Q: The target is a DUF86 domain-containing protein from Leptolyngbyaceae, and the binder is a minibinder of 74 residues.
Target sequence: MPRDLHSLFDIVHSAELVVQYTNGVLEEDFSTDEQLQDATIRRLLVIGEAAGRISEAGRNELSTIDWPKIRGLRNRLVHEYDNISLEIVWAIAQTEMTDLVSKIKPLLPTEDQLSTEE
Starting binder sequence: SLEEELERKLKELFEEAVRLIDEYLGDDEELSDKEYRKAVYIYHVIAREEGFEKAIEMMEKLIDKVKELHKARQ

Modelled complex:
Amino acid sequence: MPRDLHSLFDIVHSAELVVQYTNGVLEEDFSTDEQLQDATIRRLLVIGEAAGRISEAGRNELSTIDWPKIRGLRNRLVHEYDNISLEIVWAIAQTEMTDLVSKIKPLLPTEDQLSTEE
Amino acid sequence: SLEEELERKLKELFEEAVRLIDEYLGDDEELSDKEYRKAVYIYHVIAREEGFEKAIEMMEKLIDKVKELHKARQ
Repeated sequence: MPRDLHSLFDIVHSAELVVQYTNGVLEEDFSTDEQLQDATIRRLLVIGEAAGRISEAGRNELSTIDWPKIRGLRNRLVHEYDNISLEIVWAIAQTEMTDLVSKIKPLLPTEDQLSTEE
Repeated sequence: SLEEELERKLKELFEEAVRLIDEYLGDDEELSDKEYRKAVYIYHVIAREEGFEKAIEMMEKLIDKVKELHKARQ
């Protein structure tokens, strides 16, 4: 359904920010930078929430995305005693965000596709 | 802050635009989808690239257009 576009924009924007935040960052630098950690975690949580709003039709259209995995981002980040695993946050940021963007972004409207004069 | 208030206002206008599109244009799927895509583009792209004040202005015009389309179709 076209009504998934708002949530798809949220996913792509937050995923692109995660890529930007961690670009050129070493894992040891990430592990000691609480502001960067918090910003990255927040964006991953936004992605998980937005993924939960995607309709069944939207998930079927984008069936190459593992939607349960993305919707489960909150639970994937937390392990024993409700502690966030920075190792898992880092791994997700480094290995999953670019692929997620590449699969969704081509479906988003662009100025040329929407700028028909009325 | 002023920027936070503008962002909140834009969000409220976007939610109103979507509601009106569904309520007023929902019987014409092609038309309602067209207006919804404009609303999403304004909310996510125009706001980021041209600022909240511009996005607010464009969203208000979109809401007015949806109301005019509704009136014209009755």
Structures and binding effects alike are computed here, not measured, and may be mistaken. The starting design is the current lead. Arg37 sits on the binder's second helix. If R37E were adopted, would it be worth keeping for binding purposes?

A: Not especially; predicted binding barely changes, so the lead stays as it is. In the lead, the binder's Arg37 rests against the target's Leu5, and Glu37 does the same. The replacement reverses the charge, but Leu5 is nonpolar and offers no charge to either side chain, which may be why the two come out alike.

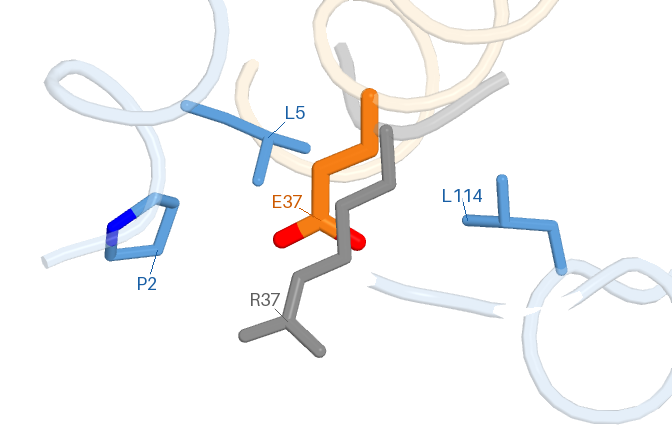
Close-up of R37E with the target's Pro2, Leu5 and Leu114; the old side chain is gray, the new one orange and the target's residues blue. These views use one predicted model apiece and draw its polar contacts as dashes; the text goes by what most predictions agree on, which may be fewer bonds.

Q: Asp22 is on the binder's first helix. Explain how D22K changes binding to the target.

A: It erodes binding, according to the prediction, and is not kept. The binder's Asp22 forms a salt bridge with the target's Arg3, and Lys22 has no lasting contact with the target. The likely reason is charge: lysine is positive, like Arg3, so an attraction gives way to a repulsion. In the model, the binder's Arg37 gains a contact with the target's Pro109, and its Ile46 and Met58 each gain one with Leu114, but these don't make up for the change.

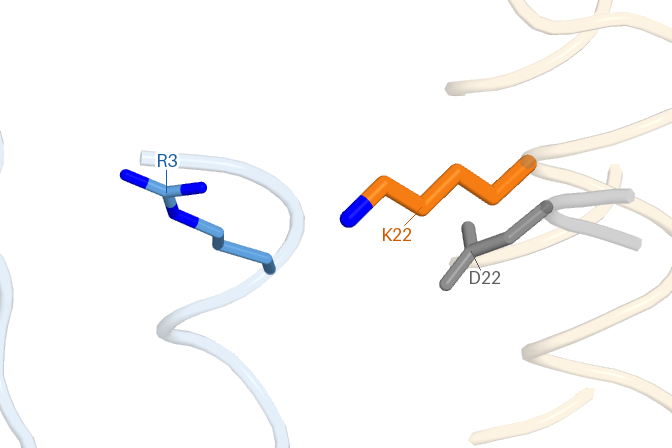
Close-up of D22K with the target's Arg3.

Q: Next is Tyr41, on the second helix. After Y41W, does the binder bind the target more or less avidly?

A: Apparently neither; predicted binding looks unchanged, and the lead keeps its tyrosine. The binder's Tyr41 lies against the target's Thr110, Glu111 and Leu114. Trp41 holds all three and adds Pro109. One large aromatic side chain has replaced another, so perhaps too little changes in character for the extra contact to count.

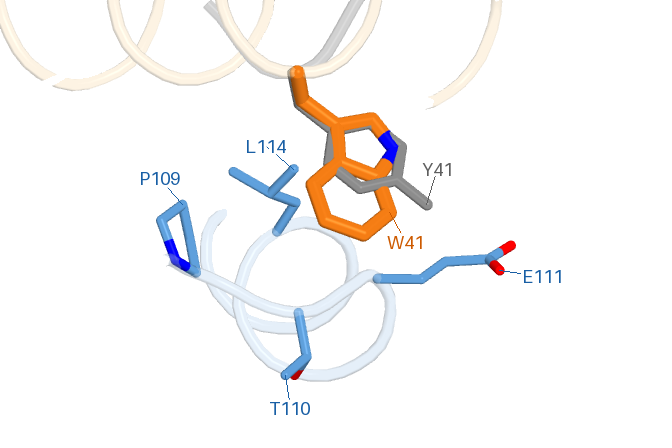
Close-up of Y41W with the target's Pro109, Thr110, Glu111 and Leu114.

Q: Tyr36 is also on the second helix. If Y36N were adopted, would it be worth keeping for binding purposes?

A: No, binding is predicted to decline with it, and the lead is unchanged. The binder's Tyr36 does two jobs: it lies against the target's Pro2 and Arg3, and its side chain hydrogen-bonds to the backbone of Arg3 and His6. The placement of this variant is too uncertain for its new contacts to be read. Still, asparagine is much smaller and has no aromatic ring, so it probably can't fill both roles.

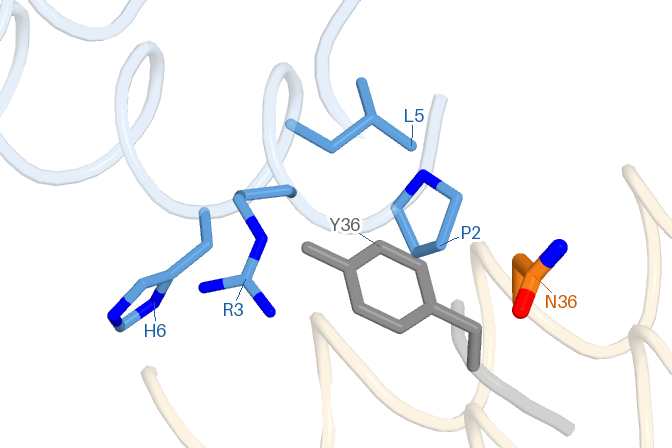
Close-up of Y36N with the target's Pro2, Arg3, Leu5 and His6.

Q: Glu35 is its neighbour on the same helix. Explain how E35Q changes binding to the target.

A: It leaves binding as is, by the prediction, and the lead stands. Neither the binder's Glu35 nor Gln35 has a steady contact with the target. The replacement removes a negative charge while keeping a similar size, and with no partner nearby that charge probably has little to act on.

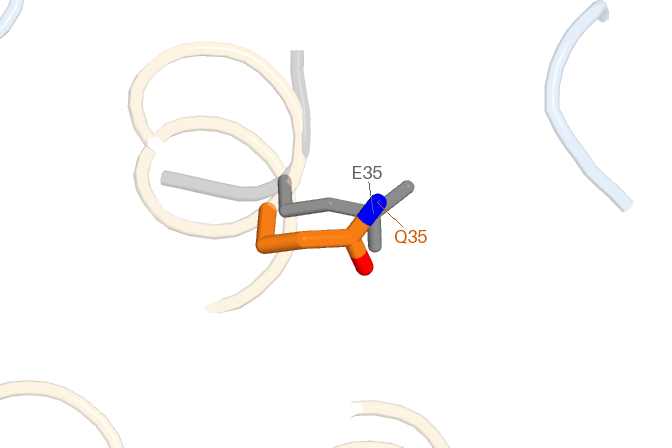
Close-up of E35Q, with no target residue close enough to be drawn.

Q: Arg8 is near the start of the first helix. After R8E, does the binder bind the target more or less avidly?

A: Neither, it seems; the computed binding is about the same, and Arg8 stays in the lead. This is a full reversal of charge, from positive to negative, yet neither side chain has a steady contact with the target. Distance from the interface is the probable reason it matters so little.

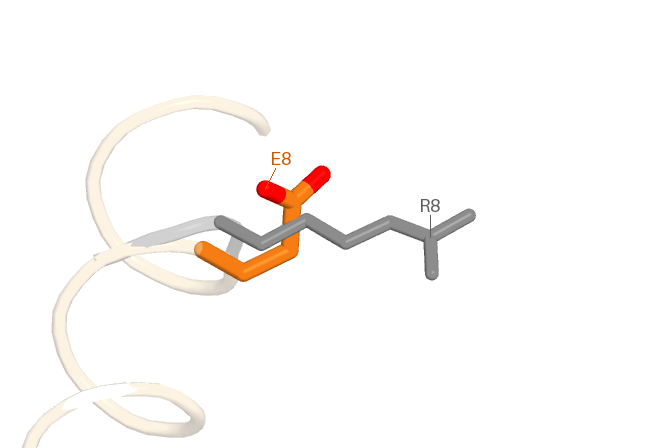
Close-up of R8E, with no target residue close enough to be drawn.

Q: Arg48 lies further along the second helix. If R48E were adopted, would it be worth keeping for binding purposes?

A: No, predicted binding gets worse with it, and the lead keeps its arginine. The binder's Arg48 hydrogen-bonds to the target's His13 and lies against it. Glu48 has no steady contact with the target, so both interactions go. Glutamate is shorter than arginine as well as opposite in charge, and may simply not reach.

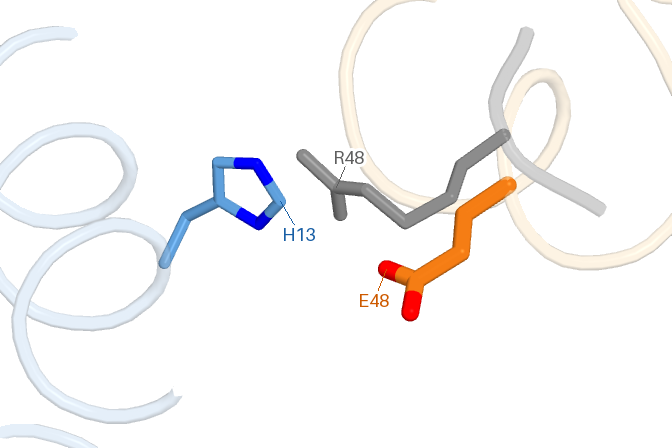
Close-up of R48E with the target's His13.

Q: His44 is in the middle of the second helix. Explain how H44L changes binding to the target.

A: It erodes binding badly, in the prediction, and is set aside. The binder's His44 hydrogen-bonds to the target's His6 and touches both His6 and Phe9. The model can't place the leucine variant reliably, so its own contacts are unknown. What is certain is that a leucine side chain can't hydrogen-bond, and losing that link to His6 is a plausible cause.

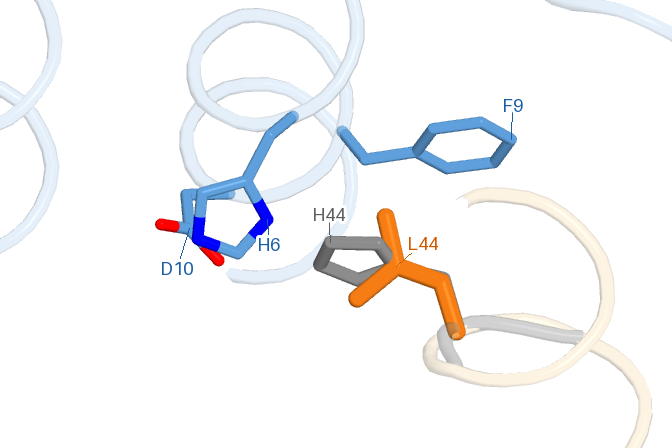
Close-up of H44L, the variant laid onto the earlier design's pose, with the target's His6, Phe9 and Asp10.

Q: Back to Arg48, this time with a neutral, polar side chain. After R48N, does the binder bind the target more or less avidly?

A: Less avidly, it seems from the prediction, so Arg48 remains. As with glutamate, the hydrogen bond and the contact with the target's His13 both disappear, and Asn48 finds no steady contact in their place. Asparagine carries no negative charge, so repulsion isn't needed to explain the decline. Both replacements are shorter than arginine, which points to reach.

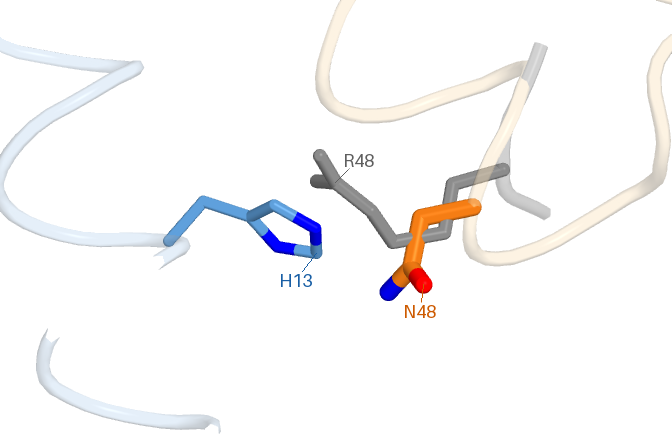
Close-up of R48N with the target's His13.

Q: And His44 again, now with a polar replacement. If H44N were adopted, would it be worth keeping for binding purposes?

A: No, binding is expected to decline with it, though not as steeply as with leucine. The lead keeps His44. Asparagine can hydrogen-bond, but it is smaller than histidine and has no aromatic ring. Its placement is again too uncertain to show whether it still meets the target's His6 or Phe9. The inference is that polarity alone doesn't replace histidine here.

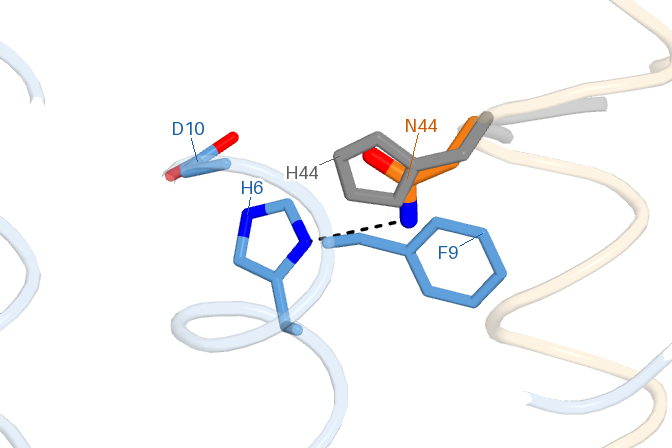
Close-up of H44N with the target's His6, Phe9 and Asp10.

Q: Tyr43 is the residue just before it. Explain how Y43G changes binding to the target.

A: It weakens binding, the prediction says, and the lead is unchanged. The binder's Tyr43 lies against the target's His6. Glycine has no side chain beyond a hydrogen, so that aromatic contact can't be made, which probably accounts for the loss. The variant's placement is itself uncertain.

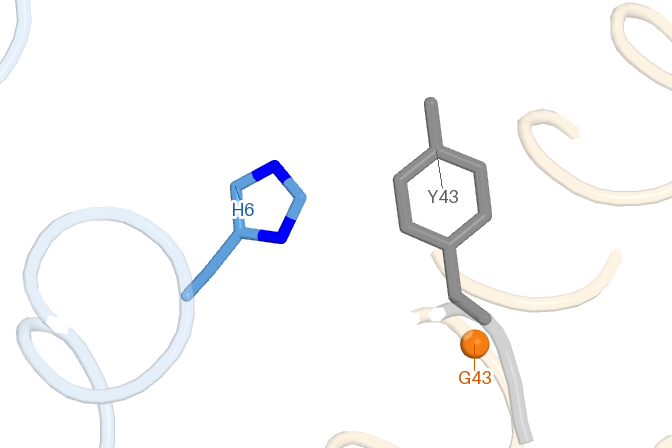
Close-up of Y43G with the target's His6.

Q: Lys38 is on the second helix too. After K38H, does the binder bind the target more or less avidly?

A: Apparently neither; computed binding holds steady, and Lys38 stays. In the lead, the binder's Lys38 makes only glancing contact with the target's Leu114 and Glu118. His38 settles more firmly against Leu114 and no longer meets Glu118. One contact firms up as a marginal one goes, and the two may roughly cancel.

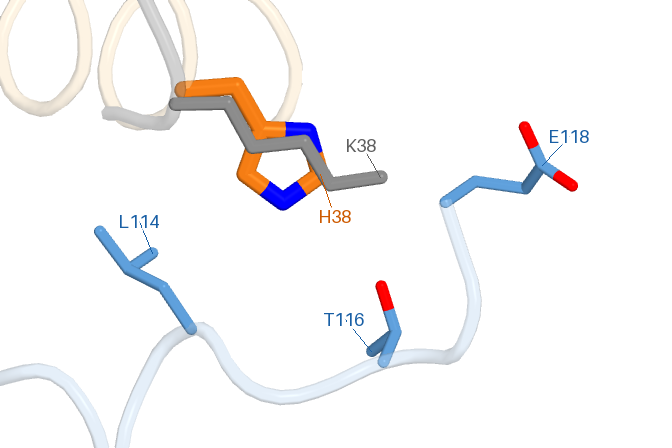
Close-up of K38H with the target's Leu114, Thr116 and Glu118.

Q: Return to Arg37, where glutamate was tried, and take a nonpolar side chain instead. If R37V were adopted, would it be worth keeping for binding purposes?

A: Yes, predicted binding improves with it, and this variant becomes the current lead. Arg37 touched the target's Leu5. Val37 keeps that contact and adds the target's Pro109. Both neighbours are nonpolar, so an uncharged, greasy side chain probably suits them better than a charged one. That also fits the glutamate result, where one charge replaced another with no gain.

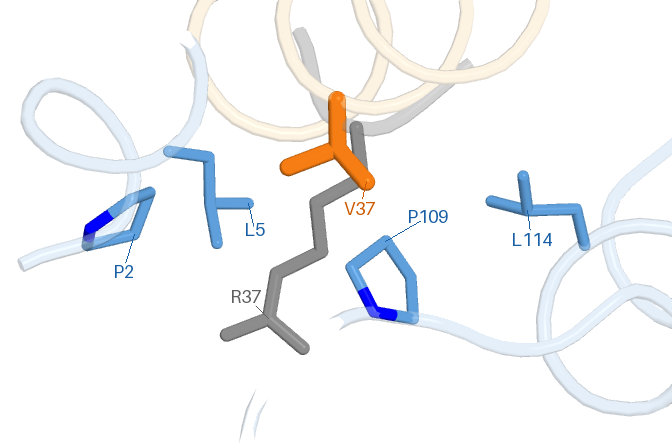
Close-up of R37V with the target's Pro2, Leu5, Pro109 and Leu114.

Q: From here, Val37 is part of the lead. Val45 is on the same helix. Explain how V45I changes binding to the target.

A: It erodes binding, as predicted, and the lead keeps valine. The binder's Val45 touches the target's Phe9, and so does the slightly larger Ile45. Elsewhere, the binder's Tyr41 loses its contact with the target's Thr110 and its hydrogen bond to the backbone of Glu111. Whether those losses cause the decline is unclear, and the contact at position 45 itself doesn't explain it.

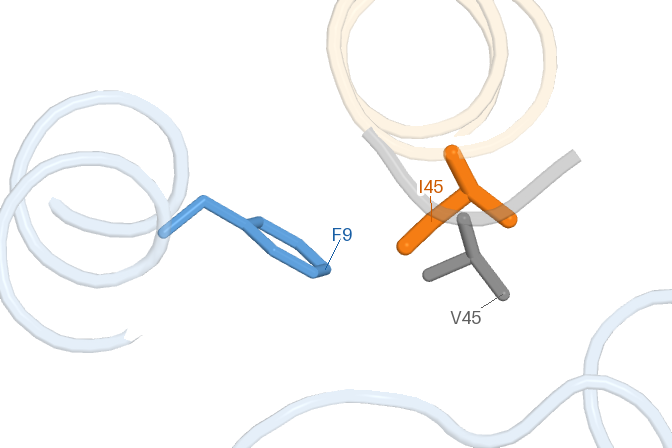
Close-up of V45I with the target's Phe9.

Q: Met59 is on the third helix. After M59F, does the binder bind the target more or less avidly?

A: Neither, by the prediction; binding looks the same, and Met59 stays. Neither the methionine nor the bulkier, aromatic phenylalanine has a steady contact with the target. A nonpolar side chain has replaced another away from the interface, so little change is unsurprising.

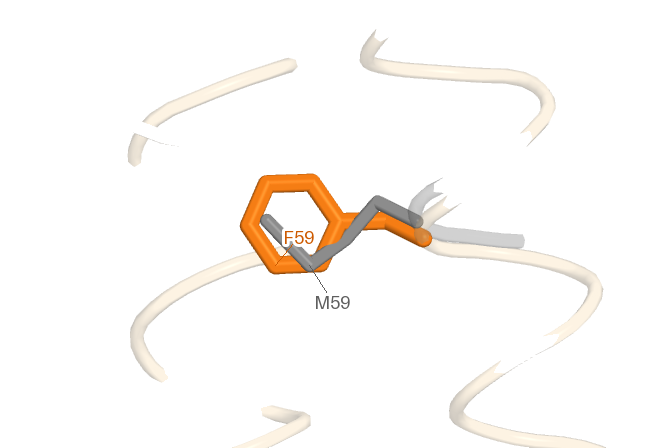
Close-up of M59F, with no target residue close enough to be drawn.

Q: Phe14 is on the first helix. If F14H were adopted, would it be worth keeping for binding purposes?

A: No, binding is predicted to fall sharply with it, and the lead keeps Phe14. The contact list alone wouldn't suggest this. The binder's Phe14 lies against the target's His6; His14 does too, and adds a hydrogen bond to it. Val37 also gains the target's Gln113, and Lys38 and Ile46 gain Leu114, while Tyr36 loses its hydrogen bond to the backbone of Arg3. A tentative reading is that the greasy character of phenylalanine matters more here than an extra polar link.

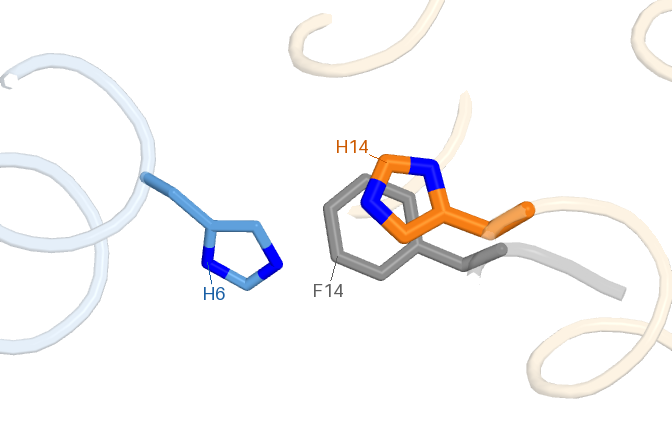
Close-up of F14H with the target's His6.

Q: His44 once more, with a small nonpolar side chain. Explain how H44V changes binding to the target.

A: It severely weakens binding, in the prediction, and His44 stays. Valine, like leucine, can't hydrogen-bond through its side chain, so the link to the target's His6 is lost. The variant's placement is too uncertain to say more about contacts. Both nonpolar replacements fare much worse than the lead they were tested against, while polar asparagine declines less steeply, which suggests that polarity matters here without being enough.

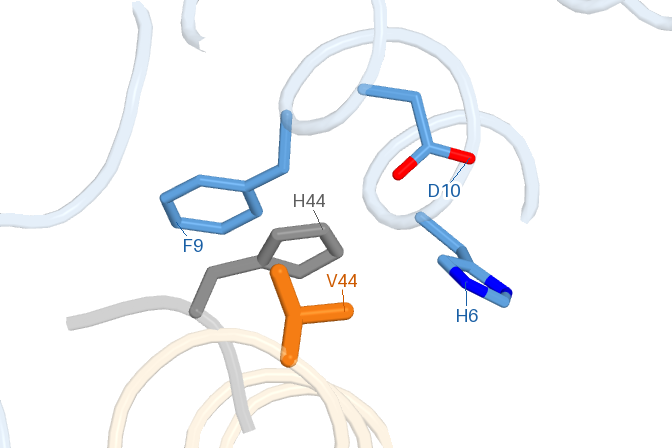
Close-up of H44V with the target's His6, Phe9 and Asp10.

Q: Tyr41 was tried as tryptophan earlier; now it becomes small and nonpolar. After Y41V, does the binder bind the target more or less avidly?

A: More avidly, it seems from the prediction, and the variant becomes the current lead, carrying both Val37 and Val41. In the previous lead, the binder's Tyr41 touched the target's Pro109, Thr110, Glu111 and Leu114 and hydrogen-bonded to the backbone of Glu111. Val41 keeps only Pro109 and Leu114. Those two are nonpolar, so a compact, greasy side chain may suit them well. Around it, the binder's Ser32 gains a hydrogen bond to the target's Arg3, Val37 gains Gln113, and Lys38 gains Leu114. Losing Tyr41's contacts with Thr110 and Glu111 does no harm here, so it is a doubtful explanation for the V45I decline.

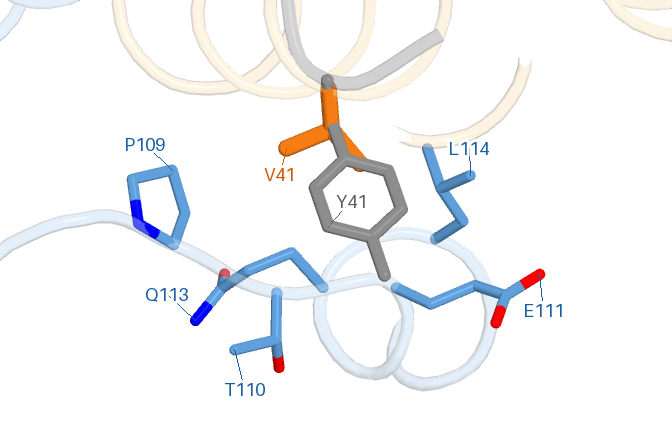
Close-up of Y41V with the target's Pro109, Thr110, Glu111, Gln113 and Leu114.

Q: Ile21 is on the first helix, beside Asp22. If I21W were adopted, would it be worth keeping for binding purposes?

A: No, predicted binding declines with it, and the lead keeps isoleucine. Both the binder's Ile21 and the much larger Trp21 only graze the target's Arg3, so the contacts don't explain the result.

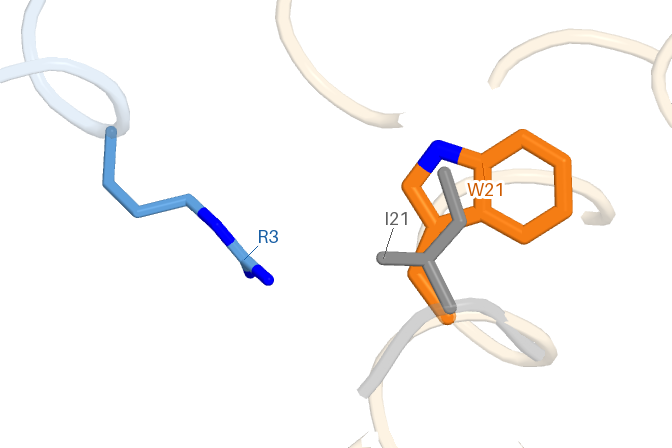
Close-up of I21W with the target's Arg3.

Q: Which design stands as the overall best, and how does it compare with the start?

A: The one carrying R37V and Y41V together. Its binding is predicted to be far stronger than that of the starting design.
Final binder sequence: SLEEELERKLKELFEEAVRLIDEYLGDDEELSDKEYVKAVVIYHVIAREEGFEKAIEMMEKLIDKVKELHKARQ

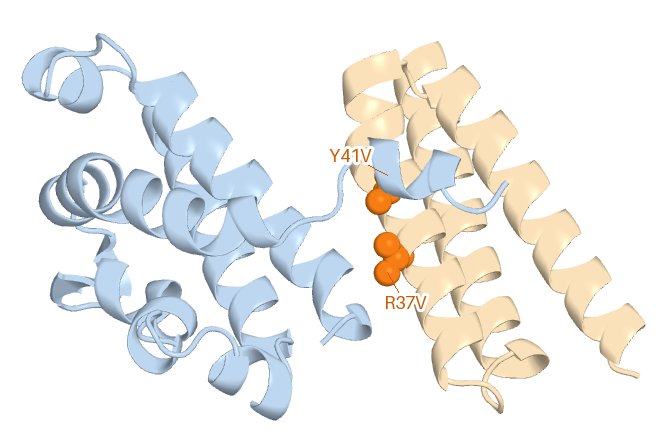
The whole final complex, with the target pale blue, the binder pale orange and the side chains that differ from the start shown as orange spheres.

Q: So what does this target want from a binder?

A: The predictions favor a binder whose second helix carries most of the interface, with support from Phe14 and Asp22 on the first.

Near the target's Leu5, Pro109 and Leu114, they favor compact nonpolar side chains at positions 37 and 41. Charge at 37 and a large aromatic at 41 are tolerated, but valine does better at each. Valine at 41 was tested only with Val37 already present.

Around the target's His6 and Phe9, they favor keeping Phe14, Tyr43 and His44. Position 44 seems to want both histidine's polarity and its ring, so nonpolar replacements there are the ones to avoid most. Histidine is a poor substitute at 14, even with a hydrogen bond to His6. Val45 is best left alone, though the reason is unclear.

At the target's Arg3, a negative side chain at 22 is favored and lysine is to be avoided. Tyr36 is worth keeping for its contacts with Pro2 and Arg3 and its hydrogen bonding to the target's backbone. At the target's His13, position 48 favors long, hydrogen-bonding arginine over shorter glutamate or asparagine.

Positions 8, 35 and 59 make no steady contact, and the replacements tried there change little. Position 21 is a caution: it hardly meets the target, yet tryptophan there is predicted to hurt. Finally, the binder's Glu49 and Glu50 sit close to the target's Glu111, which has the same charge. No replacement was tried at either, so whether changing them would help remains open.